Shaping a nanobody against an ASCH domain

An arginine projects from a loop of the target, an ASCH domain-containing protein from Actinomycetes, beside a helical surface of nonpolar and acidic residues. Here a nanobody is varied against that site. Nothing was tested at the bench: the structures and all changes in binding are computed predictions.

Target: MTFDSQKPPQSAVRVMHLRRPYLDLVASGAKTVEVRVTYPNRRDLAPGQLIRFQAEGAHVLTRVTRVSRYASFEEMLDHEDVAAISGVPESREELLTAIRSIYDETKESLGVITLEVHVVTSES

Starting nanobody: QVQLQESGGGLVQAGGSLRLSCAASGRTFGVRLVGWFRQAPGKEREFVAAVIVGGDNTYNADSVKGRFTISRDNAKNTVSLQMNSLKPEDTAVYYCAADSNMFDDSGPWQYWGQGTQVTVSS

The predicted pose of the binder on its target:
Amino acid sequence: MTFDSQKPPQSAVRVMHLRRPYLDLVASGAKTVEVRVTYPNRRDLAPGQLIRFQAEGAHVLTRVTRVSRYASFEEMLDHEDVAAISGVPESREELLTAIRSIYDETKESLGVITLEVHVVTSES
Amino acid sequence: QVQLQESGGGLVQAGGSLRLSCAASGRTFGVRLVGWFRQAPGKEREFVAAVIVGGDNTYNADSVKGRFTISRDNAKNTVSLQMNSLKPEDTAVYYCAADSNMFDDSGPWQYWGQGTQVTVSS
Repeated sequence: MTFDSQKPPQSAVRVMHLRRPYLDLVASGAKTVEVRVTYPNRRDLAPGQLIRFQAEGAHVLTRVTRVSRYASFEEMLDHEDVAAISGVPESREELLTAIRSIYDETKESLGVITLEVHVVTSES
Repeated sequence: QVQLQESGGGLVQAGGSLRLSCAASGRTFGVRLVGWFRQAPGKEREFVAAVIVGGDNTYNADSVKGRFTISRDNAKNTVSLQMNSLKPEDTAVYYCAADSNMFDDSGPWQYWGQGTQVTVSS
């Protein structure tokens, strides 16, 4: 008799794309928080979700350990560690400026979601 | 809003070295990545190397790993590509590029230079 619990059927692994340098920071553990706007298909993200980050020539499998939701990027940065998001030392203002160069006010108004992730290894 | 200017290209013999530079100007606050791409005749543009602004993290394509080194000048908004052990297949136009998008891989990088020719003779 084994006590291995069979995992119940789960949603498929979700794929998210990153520029290769940021994928490598996720793989190393330097970047642990991913930021996105809350498009409708992201409203059901929850802890335990598997996410495969992909870039040119590489991928990293992760598991979501925390999901947080905010009304704006400024509110998000009041509660999140800049270094965990970017994977490098930088100022809040540099990060906010970069984010807002990607997402305009209309996109920001959809809401902001953060995913804390940990790399899934084949060995425990 | 960001202007990129490459320099340092030219003709070099196989086994030789060149150093490319990229100067960034304009509204560079918020730029997250600076890097190099190259395009050989008849081929698609390919990634060569990148550095994350604000850190020492650098990334190289497998085809140039061990031969090319990207670096950032702490004093100025410049990024350099040291190219050693050059081969004829490194012949290409080299483009500096910059990008602010770290959250979503949604297309080409935002800013591009005009390119500089590197020709490696056998």

Numbering is sequential along each chain, without an antibody scheme. Initially the arginine, target R19, forms salt bridges with binder D99 and D105 in CDR3, while CDR1 and CDR2 rest against the neighboring helices. Each mutant is made from, and compared with, the best design so far, called the incumbent.

The first mutant, F29→L/M102→W, has higher predicted affinity and becomes the incumbent. In CDR1, leucine keeps the phenylalanine's contacts with target E93, E94 and T97. In CDR3, tryptophan retains target Y22 and exchanges I85 and S86 for L95. Its broad ring may suit this nonpolar surface, but the pair does not separate the two contributions.

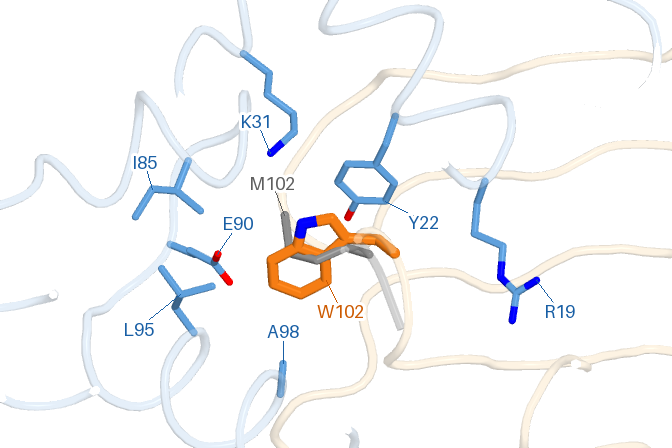
M102→W near target Y22, I85 and L95, with the old side chain gray, the new one orange and target residues blue. Dashes in these pictures mark polar contacts in a single prediction; a bond that most other predictions lack is treated as absent in the text.

With L29→I/G30→P, predicted affinity decreases sharply, and no reliable pose emerges. Binder L29 lay against target E93, E94 and T97, with G30 grazing the same helix. A β-branched side chain followed by proline restricts the backbone, which could distort CDR1.

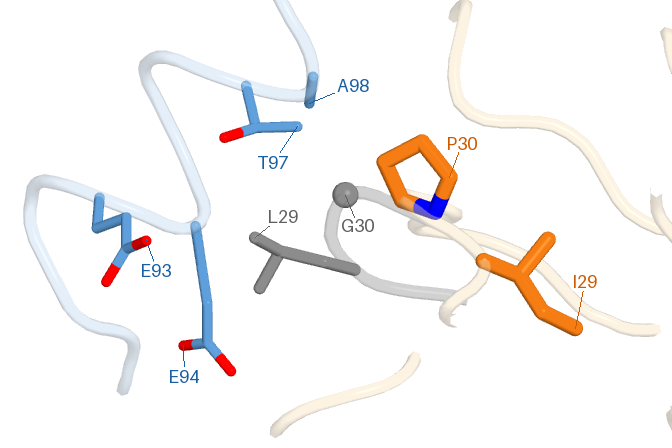
L29→I/G30→P laid onto the incumbent's pose, beside target E93, E94, T97 and A98.

G55→D/N101→E is predicted to impair binding. The CDR2 aspartate meets target V88, placing charge beside a nonpolar group. In CDR3, glutamate keeps the contact with target I102 but loses the backbone hydrogen bond to R19. Binder L29 also loses target E93 and E94. Either replacement could be responsible.

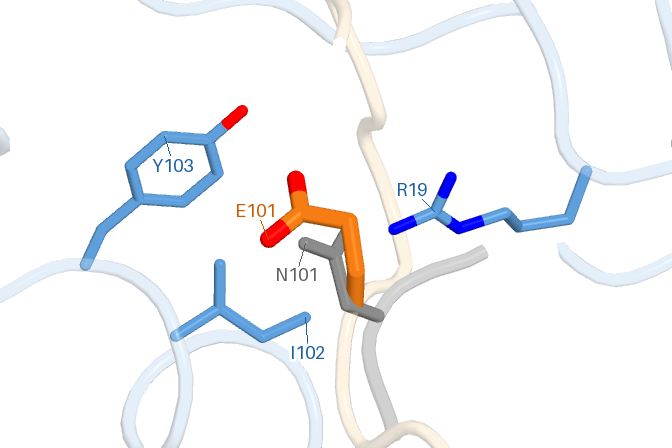
N101→E with target R19, I102 and Y103.

Predicted binding is far weaker for L33→F, whose placement on the target is uncertain. This CDR1 leucine nestles against target R19, P21 and Y22, a space that probably cannot accept a larger, rigid ring.

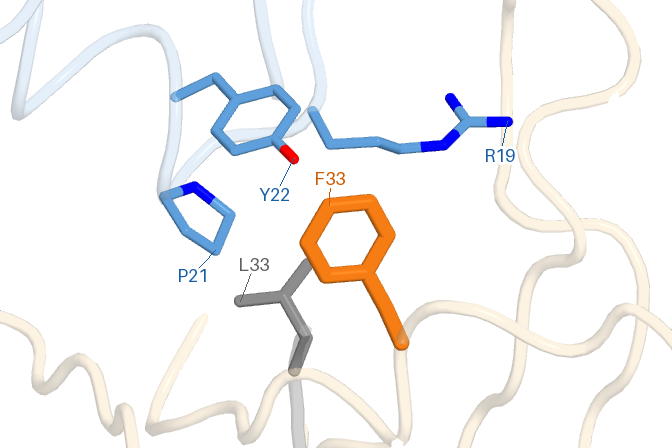
L33→F with target R19, P21 and Y22.

The CDR2 pair I52→Y/G54→L is predicted to be strongly deleterious and yields no dependable structure of the complex. Binder I52 fitted among target P21, Y22, L25 and V88, while G54 only brushed V88 and P89. Crowding by tyrosine is plausible, although the leucine may contribute.

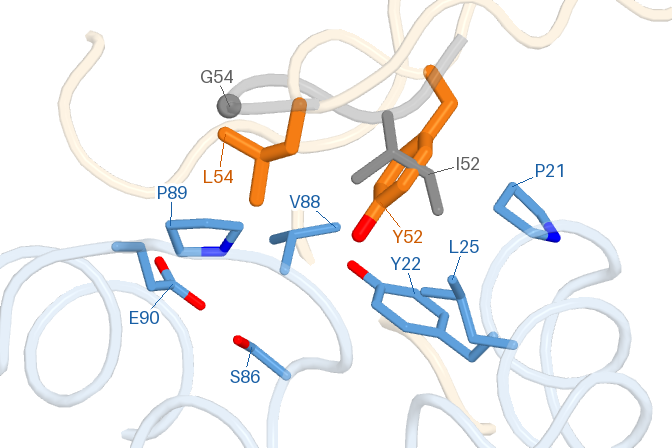
I52→Y/G54→L near target P21, Y22, L25, V88 and P89.

For F103→Y/G107→E, predicted affinity is much lower, and the binder cannot be placed with confidence. Its F103 rested on target L18, I102 and Y103, and G107 made a backbone hydrogen bond to R19. A hydroxyl may be unwelcome in those largely nonpolar surroundings, or CDR3 may need the glycine's flexibility.

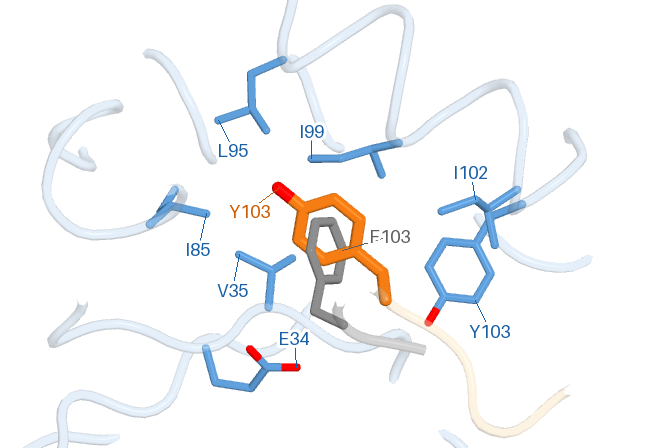
Binder F103→Y among target V35, I99, I102 and Y103.

F103→D/D105→Y lowers predicted affinity, and the pose shifts. The new aspartate leaves target L18 and I102, hydrogen bonding to Y39 and pairing with R42. Tyrosine gives up the salt bridges that binder D105 made with target R36 and R42, and scarcely reaches H17 and R19. The new polar contacts apparently fail to repay these losses.

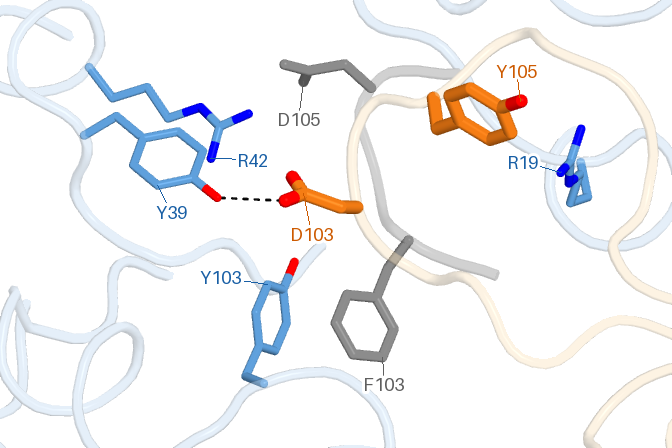
F103→D/D105→Y near target R19, Y39, R42 and Y103, with the old binder laid onto the new pose.

R32→M, in CDR1, is predicted to be neutral, so the incumbent stays. Methionine loses the salt bridge to target E90 and the contact with A98, and only skims Y22. Binder G30 and V31 gain backbone hydrogen bonds to target E90 and Y22, which may compensate.

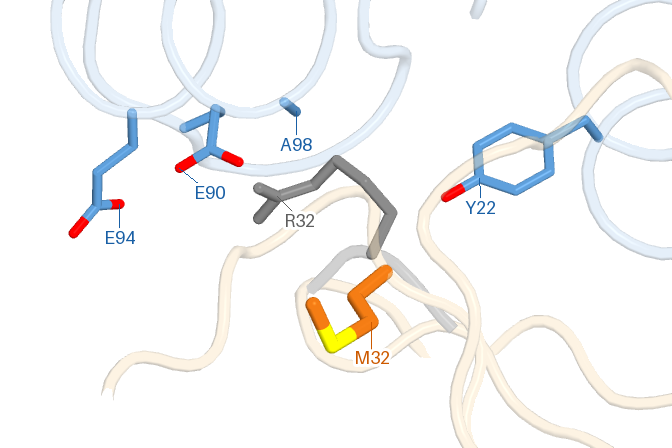
R32→M with target Y22, E90 and A98.

D99→A greatly decreases predicted affinity and leaves the pose unresolved. Alanine cannot form the aspartate's salt bridge with target R19. Because this is a single replacement, it suggests that the carboxylate is a principal anchor.

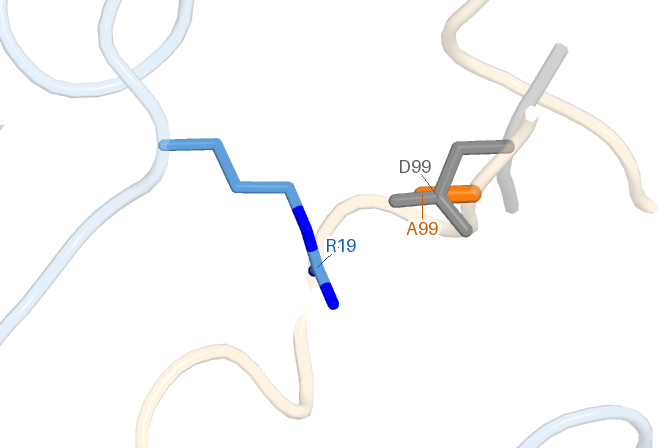
D99→A beside target R19.

Predicted binding is weaker with A50→F/G107→Q. The CDR2 phenylalanine presses on target P21, which alanine hardly reached, and glutamine preserves the backbone hydrogen bond to R19. These contacts do not explain the decline. Both mutants that replace binder G107 fare worse, though neither isolates it.

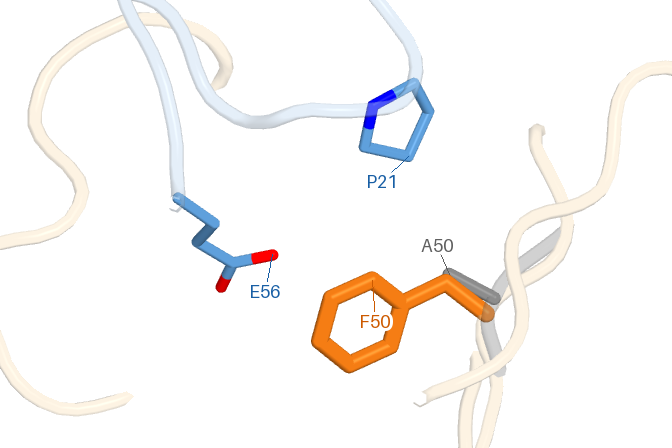
A50→F with target P21 and E56.

S100→L/W102→V is predicted to impair binding severely, with no trustworthy pose. In CDR3, serine touched target A98 and hydrogen bonded to S101, while tryptophan covered Y22 and L95. Valine is probably too short to span that surface, but the leucine's effect cannot be separated.

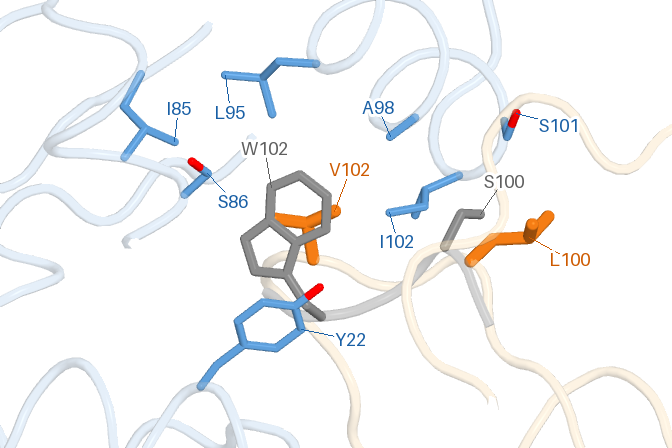
S100→L/W102→V near target Y22, L95, A98 and S101.

R32→K increases predicted affinity and is carried forward. Like arginine, lysine lies against target Y22 and A98 and pairs with E90. Elsewhere, binder D105 gains target H17, and binder S100 loses its hydrogen bond to target S101. Such small differences leave the gain unexplained, and the methionine result argues against charge alone.

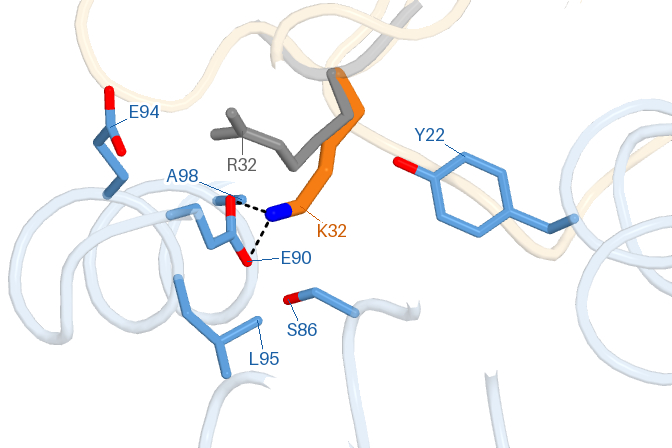
R32→K with target Y22, E90 and A98.

Predicted affinity falls steeply with L29→R/D104→S. Leucine lay on target E94 and T97, whereas arginine merely grazes T97 and makes no salt bridge, despite the nearby glutamates. In CDR3, serine loses the backbone hydrogen bond that binder D104 made to target R19. Either loss could matter.

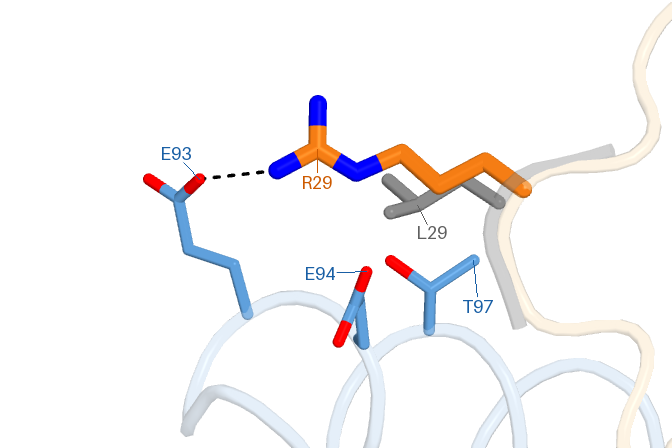
L29→R beside target E93, E94 and T97.

The reversion W102→M is predicted to be deleterious. In the current incumbent, tryptophan contacts target Y22, L95, I99 and I102, hydrogen bonds to E34, and pairs its backbone with that of R19. Methionine touches Y22, I85 and L95 but makes neither bond. This mutant isolates the tryptophan's benefit, which likely comes from a large ring that also offers an NH donor.

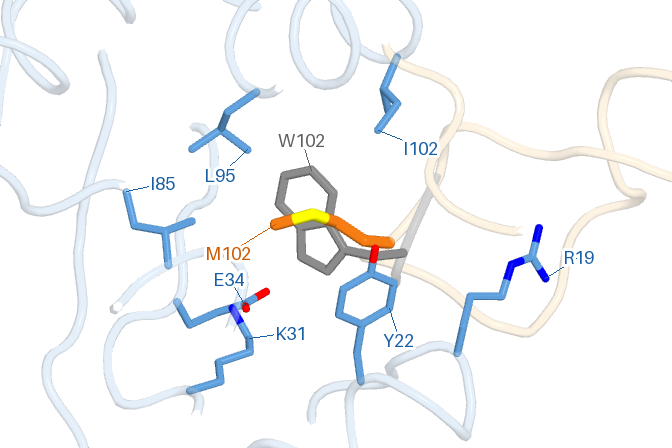
W102→M among target R19, Y22, E34, L95 and I102.

With G54→R, predicted binding is stronger, and the mutant becomes the incumbent. Glycine had little contact with target V88 and P89. Arginine extends from CDR2 to lie against target E90 and E94, forming a salt bridge with E94. Its reach and charge appear to suit this acidic patch, which the earlier leucine could not complement.

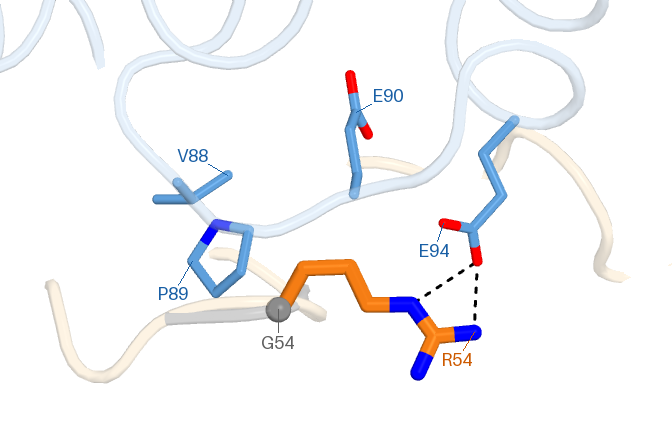
G54→R with target V88, P89, E90 and E94.

S100→R/D105→L is predicted to improve binding and is retained. Arginine keeps target A98 and also rests against S101. Leucine trades a salt bridge with target R42 for packing against H17 and R19, while binder N101 and G107 lose their backbone hydrogen bonds to R19. Added packing may outweigh the lost polar contacts, but neither replacement earns the credit alone.

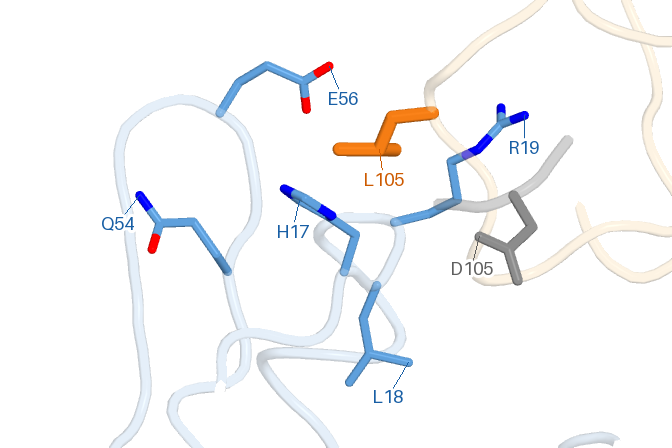
D105→L near target H17, L18 and R19, with the old binder laid onto the new pose.

The best design overall carries F29→L/R32→K/G54→R/S100→R/M102→W/D105→L. Its predicted affinity is far higher than that of the starting nanobody, and its interface is modelled with confidence.

Final nanobody: QVQLQESGGGLVQAGGSLRLSCAASGRTLGVKLVGWFRQAPGKEREFVAAVIVRGDNTYNADSVKGRFTISRDNAKNTVSLQMNSLKPEDTAVYYCAADRNWFDLSGPWQYWGQGTQVTVSS

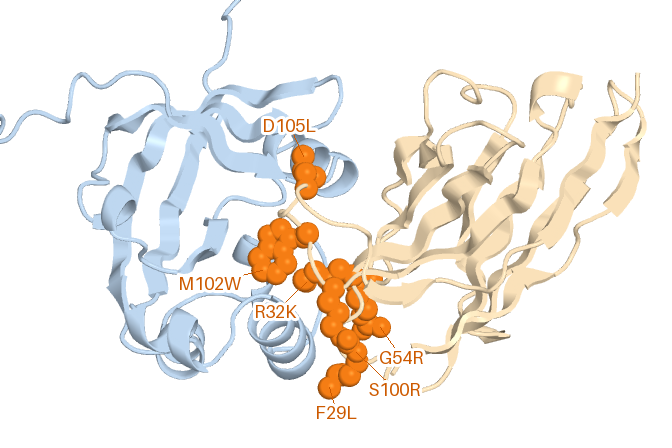
The final complex, with the target pale blue, the binder pale orange and side chains that differ from the start as orange spheres.

The predictions favor a binder that surrounds target R19, with an aspartate at binder position 99 and backbone hydrogen bonds from 102 and 104. They favor tryptophan at 102, spanning the target's nonpolar helical surface and reaching E34, with phenylalanine beside it at 103. Medium-sized aliphatic side chains suit binder positions 33 and 52, against target P21 and Y22. Near target E90 and E94, lysine at 32 and arginine at 54 are preferred. Binder L29, R100 and L105 belong to favorable pairs, with their individual worth unknown.

The predictions most clearly disfavor removing the binder's D99 carboxylate, placing a ring at 33, or shrinking W102. Paired replacements also counsel caution with a ring at 52, more polar residues at 103, arginine at 29, proline at 30, and any side chain in place of G107.